The site posed a mixed chemical problem: a binder had to cover exposed aromatic and aliphatic side chains while accommodating the acidic and basic groups scattered among them. The target was a nucleotidyl transferase of the AbiEii/AbiGii toxin family from leotiomyceta, and the binder was a 120-residue nanobody. All structures and binding effects described here came from computation rather than experiment.

Target sequence: MPKSSPITAPLREALVECFRATTRLVRPELRRQLVLVGGAASIAHSSVFYTEDVDVAAPPSVLTDIWERVTAGALNFSLEPDGKIAFDASQGFRVRIDLIEYGKDIIERIHVAEPFYEGSVASMSDLLVFRAVTVVDRGSDGEAADFRWLLSEVARVGQILPGLTSEELEYISEAGRSCLGGLDRLLLFAILSEQNASAL

Starting nanobody: QVQLVESGGGLVQAGGSLRLSCAASGSTLRIYSMGWYRQAPGKQREVVATSPTESITLYADSVKGRFTISRDNDKNTVDLQMNNLKPEDTADYYCRADMVNPYFSKYDYWGQGTQVTVSS

Structure prediction before any mutation:
Amino acid sequence: MPKSSPITAPLREALVECFRATTRLVRPELRRQLVLVGGAASIAHSSVFYTEDVDVAAPPSVLTDIWERVTAGALNFSLEPDGKIAFDASQGFRVRIDLIEYGKDIIERIHVAEPFYEGSVASMSDLLVFRAVTVVDRGSDGEAADFRWLLSEVARVGQILPGLTSEELEYISEAGRSCLGGLDRLLLFAILSEQNASAL
Amino acid sequence: QVQLVESGGGLVQAGGSLRLSCAASGSTLRIYSMGWYRQAPGKQREVVATSPTESITLYADSVKGRFTISRDNDKNTVDLQMNNLKPEDTADYYCRADMVNPYFSKYDYWGQGTQVTVSS
Repeated sequence: MPKSSPITAPLREALVECFRATTRLVRPELRRQLVLVGGAASIAHSSVFYTEDVDVAAPPSVLTDIWERVTAGALNFSLEPDGKIAFDASQGFRVRIDLIEYGKDIIERIHVAEPFYEGSVASMSDLLVFRAVTVVDRGSDGEAADFRWLLSEVARVGQILPGLTSEELEYISEAGRSCLGGLDRLLLFAILSEQNASAL
Repeated sequence: QVQLVESGGGLVQAGGSLRLSCAASGSTLRIYSMGWYRQAPGKQREVVATSPTESITLYADSVKGRFTISRDNDKNTVDLQMNNLKPEDTADYYCRADMVNPYFSKYDYWGQGTQVTVSS
């Protein structure tokens, strides 16, 4: 869960090291199918906000390969008592890894994945939509800070949000009301497609 | 909202067997990491067995070879077969389901528990 406080350089490096080590658990031709998401993905896009977990989306067969390598004793990986995977980064952090099934039922809402080292990272546009949901459902200061940062970056680079369902539009609208001032709400409107904007 | 209900606990002699079952409602278990945990009086809750995916199972050292976790997607249940029970297996046993949804919210659900008592 992201926090509004700044991330330290050693922790940022540990998250990247963790993601890269995770991608190397699978064959080179599969590594692009591991997609970094969540707060660590914002860090990969140069966010400065604190987060401490690595969230990775991948197809079921790739996730199975990762689990098999970790249970076989892959270097610096371990299973915590609750069955979660952890990685001991060289900076002295123990980074928890959440594996998210990528496929038709769970992760079909990643429209654009970009190269990130040996693997991939979700686009800031997709991350913004994901964060709108968690802002409404949980409302932490860290989630709101990440939402505002993603909005600013998506607008700065001139990106437009993908076509959204009515439910996603409701989340975007509510996240805007709950954590954006008037100028930032204008930015949110500016990055909606004509179709999305007319539905509001 | 996932709801988990455990059953199958009871009193058993050392060396005996029990089968615990966890029935889920509100969502399919396929997308969850499932697990069985236990808590003896005055002790911390500890992991017994987990099924992070449909094909992967993990066991605490103290139960490896004696306990088997399994899923039944048709019945939407997760079972724990417990063989060669020992008095130290006496505890409340809890079913757990956890996952990150497509919008990257984290969910963590627990059942109410079922009591297992192993007499010497």

Residues are numbered sequentially along each chain, not by an antibody scheme. In the starting model, CDR2 gathered around target W67, the framework met the target loop at P81 and D82, and CDR3 reached the helix bearing F130 and V133. Each candidate was made from, and compared with, the best design so far, called the reference.

## Candidate 1: P52F+Y107N

In the nanobody, P52 of CDR2 rested against target W67, while Y107 of CDR3 only grazed target D137. The candidate ranked lower and could not be placed reliably on the target. A rigid phenyl ring may have been too bulky beside W67, but the two substitutions were not tested separately.

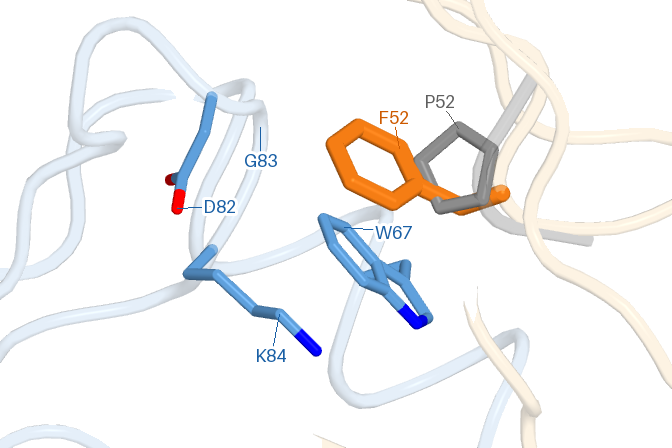
P52F overlaid on the reference pose near target W67 and K84, with the old side chain gray, the new one orange and target residues blue. Only one of the repeated predictions is pictured each time, with dashes for its possible hydrogen bonds; a bond that most other predictions lack is treated as absent in the text.

## Candidate 2: I56Y+Y103F

I56 of CDR2 also leaned on target W67. Y103 of CDR3 laid its ring against target F130 and V133 and hydrogen-bonded to E168. The predicted effect was negative, and no dependable pose emerged. Either the added bulk at 56 or the missing hydroxyl at 103 could have been responsible.

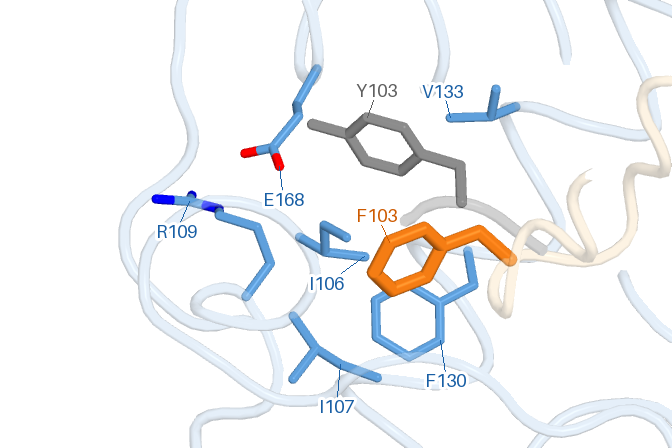
Y103F overlaid on the reference pose among target R109, F130, V133 and E168.

## Candidate 3: Y103F

Alone, this substitution kept the ring that met target F130 and V133 and removed only the hydroxyl bonded to E168. It was predicted to weaken binding, and the pose became uncertain. The hydroxyl therefore seemed to matter, probably because a directional bond to the carboxylate helped hold CDR3 in register.

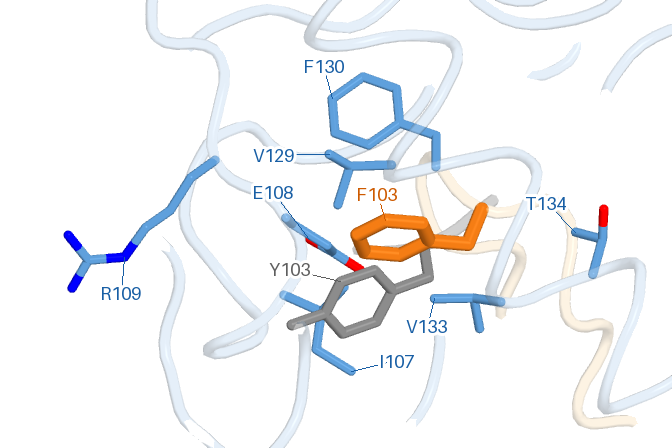
Y103F beside target R109, F130 and V133.

## Candidate 4: Y103F+F104W

The same hydroxyl was removed while the neighboring F104, which lightly brushed target T134, was enlarged to tryptophan. This pair ranked lower, with no trustworthy placement. The larger ring evidently did not make up for Y103F, though its own effect remained unknown.

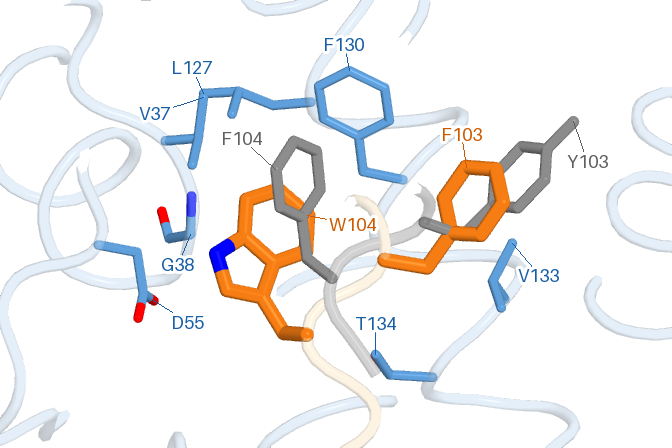
Y103F+F104W with target V37, F130, V133 and T134.

## Candidate 5: D98E

Nanobody D98, in CDR3, formed a salt bridge with target K84, and glutamate kept that charge while adding a methylene. The candidate ranked far higher and became the reference, carrying D98E forward.

The local contacts did not explain the gain, since E98 merely skimmed target D82 and the salt bridge was absent from this model. Farther along CDR3, however, Y103 now also engaged target R109, and F104 lay against target V37, G38, I100 and F130. The longer acid may have let the whole loop settle differently.

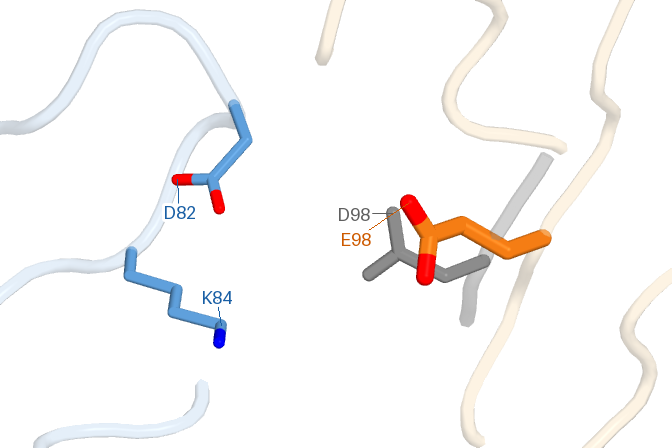
D98E with target D82 and K84.

## Candidate 6: I56D+Y103L

In the new reference, nanobody I56 still touched target W67, and Y103 hydrogen-bonded to target R109 and E168 while covering F130 and V133. Replacing both was predicted to weaken binding greatly, and left the pose unresolved. Aspartate put a charge where a hydrocarbon had met the indole, and leucine offered neither ring nor hydroxyl, so both were plausible liabilities.

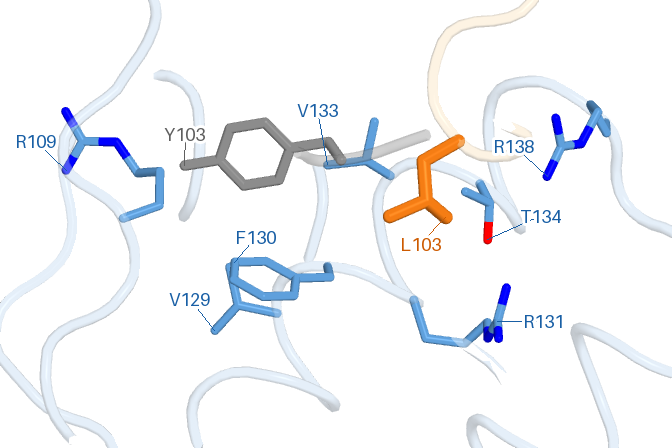
Y103L overlaid on the reference pose near target R109, F130 and V133.

## Candidate 7: I56Y

Here the isoleucine against target W67 became tyrosine with no accompanying change. The design ranked lower. Y56 nevertheless kept W67, extended to target E68 and T71, and hydrogen-bonded to the E68 backbone. These contacts did not account for the loss; perhaps the larger ring was awkward to accommodate with CDR2 seated as it was.

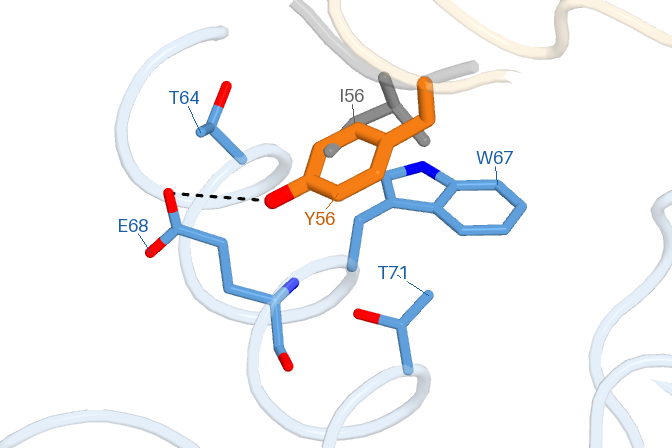
I56Y against target T64, W67, E68 and T71.

## Candidate 8: L58Y+N101M

L58 of CDR2 sat against target L79 and P81, whereas N101 of CDR3 had no consistent partner on the target. The predicted effect was strongly negative, and the complex could not be modelled with confidence. Tyrosine may have crowded a patch suited to leucine, or the asparagine may have supported the shape of CDR3.

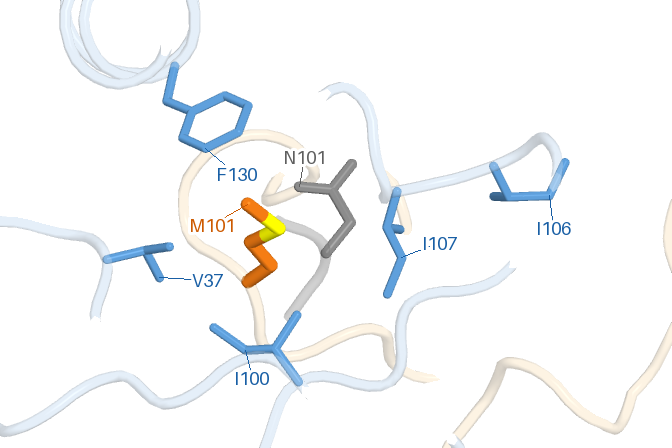
N101M near target V37, I100, I106, I107 and F130.

## Candidate 9: E98R+Y103F

This pair reversed the charge of nanobody E98, at the edge of target D82, and removed the Y103 hydroxyl that bonded to target R109 and E168. It ranked far lower, without a reliable pose. Beyond the known cost of Y103F, arginine may have been repelled by nearby target K84.

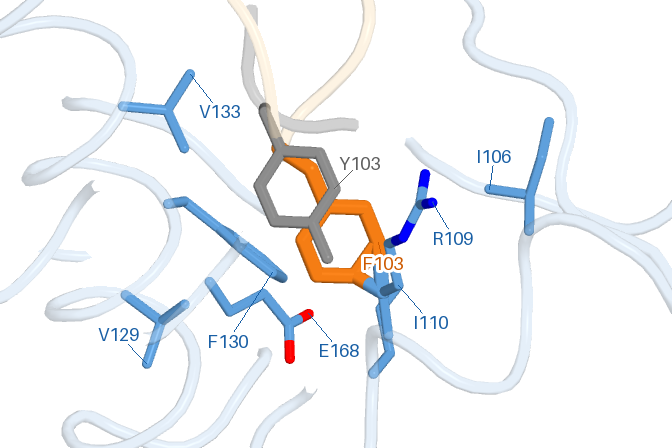
Y103F among target R109, F130, V133 and E168.

## Candidate 10: R30K+I56G

R30 of CDR1 had initially paired with target D105 but had no stable contact in the reference, while I56 still covered target W67. Binding was predicted to weaken sharply, and no clear docking arrangement remained. Glycine seemed the likelier cause, since it removed the side chain facing W67 and would loosen the backbone, but a contribution from R30K could not be excluded.

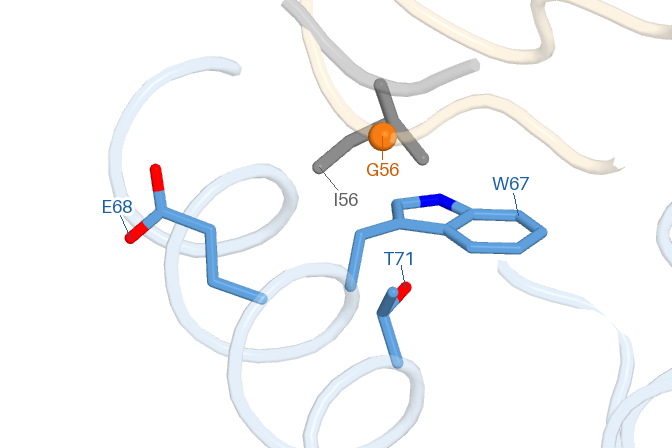
I56G overlaid on the reference pose beside target W67, E68 and T71.

## Candidate 11: Y103R+F104Y

Nanobody Y103 spanned target R109 and E168, and F104 occupied the nonpolar surface around target V37, I100 and F130. Changing both gave a strongly negative predicted effect and an uncertain pose. Arginine could in principle have paired with E168, but it would also have approached the positive R109. A hydroxyl at 104 may meanwhile have been costly to bury.

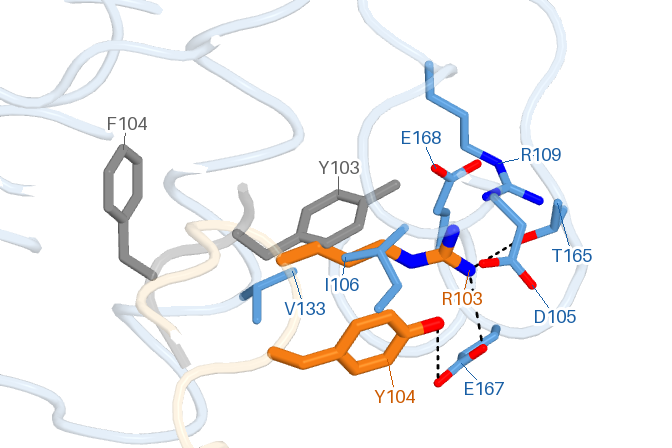
Y103R+F104Y with target I106, R109, V133, E167 and E168.

## Candidate 12: P52I+T53Y

Both P52 and T53 of CDR2 lay against target W67. The candidate ranked higher, and its substitutions joined D98E in the reference.

The pose shifted. I52 kept W67 and added target G83, while Y53 lay along target E101 and hydrogen-bonded to its backbone. In CDR3, F104 gained target Y102, and the backbone of K106 bonded to target R138, although its charge came close to target K84. Spreading CDR2 over more surface probably helped, but neither substitution could be credited alone.

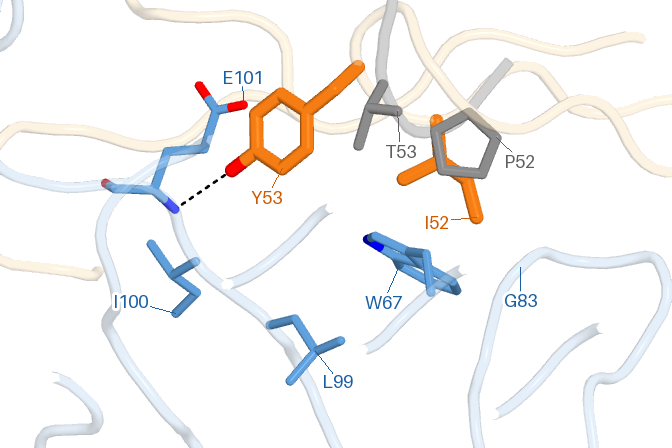
P52I+T53Y with target W67, G83, I100 and E101.

## Candidate 13: I56Y+S105E

Nanobody I56 remained on target W67, and S105 of CDR3 made only glancing contact with target T134 and R138. Together the substitutions were predicted to strengthen binding, and both were carried into the reference.

Y56 covered target W67, E68 and T71, this time hydrogen-bonding to T71. E105 rested against target T134 and D137, despite sharing the latter's charge. The nanobody moved again: Y37 and Q44 took up contacts with target D82 and P81, while T50 lost its hold on that loop and V47 lost its packing against P81. Since I56Y alone had ranked lower earlier, the gain could have come from S105E, from the remodelled CDR2 making room for tyrosine, or from both.

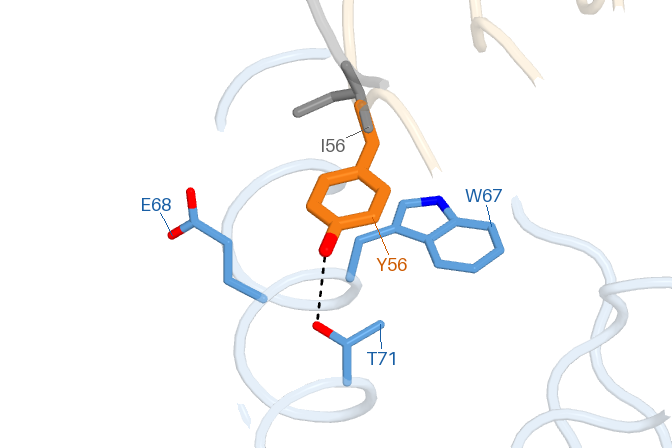
I56Y beside target W67, E68 and T71, with the previous nanobody overlaid on the new pose.

## Candidate 14: Y103F+K106S

In this reference, nanobody Y103 retained its hydrogen bond to target E168, and K106 formed salt bridges with target D55 and D98. The candidate ranked far lower and had no dependable pose. Removing polar anchors at separate points of CDR3 probably compounded the damage, although the share due to K106S was not isolated.

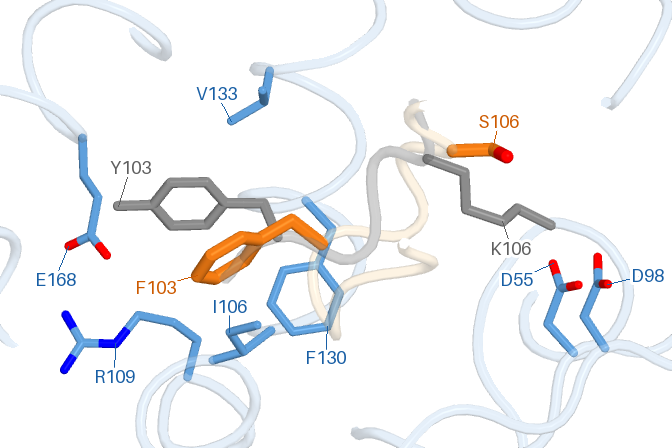
Y103F+K106S overlaid on the reference pose with target D55, D98, F130 and E168.

## Candidate 15: P102W

P102 of CDR3 was only in marginal contact with target R109 and F130. With tryptophan there, the predicted effect was strongly negative. W102 lay against R109, and nanobody Y103 gained a hydrogen bond to that arginine but lost its bond to target E168. Nanobody Q44 and E54 also parted from target P81 and P60, respectively. The proline had probably shaped the turn that aimed Y103.

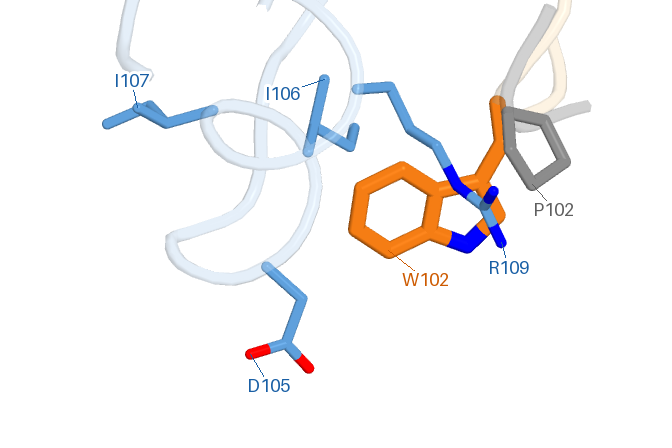
P102W near target D105, I106, I107 and R109.

## The resulting design and its lessons

The best design was candidate 13, which carried P52I+T53Y+I56Y+D98E+S105E. It ranked far higher than the starting nanobody, and its interface was predicted with confidence.

Final sequence: QVQLVESGGGLVQAGGSLRLSCAASGSTLRIYSMGWYRQAPGKQREVVATSIYESYTLYADSVKGRFTISRDNDKNTVDLQMNNLKPEDTADYYCRAEMVNPYFEKYDYWGQGTQVTVSS

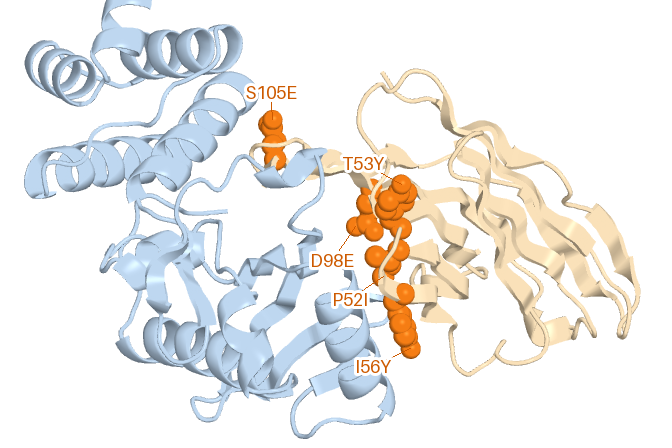
The final complex, with the target pale blue, the nanobody pale orange and the side chains that differ from the start as orange spheres.

The predictions favored a CDR3 that combined aromatic packing with well-placed polar groups. Y103 covered target F130 and V133 while bonding to E168, and every candidate that replaced it ranked lower. F104 filled the hydrophobic patch of target V37, A57, I100, I107, I110 and F130, and K106 complemented the target acids D55 and D98. Glutamate at nanobody position 98 was the only gain traced to a single substitution, and in the final model it paired with target K84.

In CDR2, the predictions favored substantial nonpolar surface against target W67, supplied by I52 and Y56, with Y53 beside target E101. Those residues were supported only in combination, and tyrosine at 56 was unfavorable alone in an earlier background. Framework Y37, Q44 and V47 completed the interface along target P81 to G83.

The clearest things to avoid were removing the nanobody's Y103 hydroxyl and replacing P102 with a bulky ring. Paired substitutions also argued, less directly, against a positive charge at 98, glycine or aspartate at 56, phenylalanine at 52, tyrosine at 58 and loss of the lysine at 106.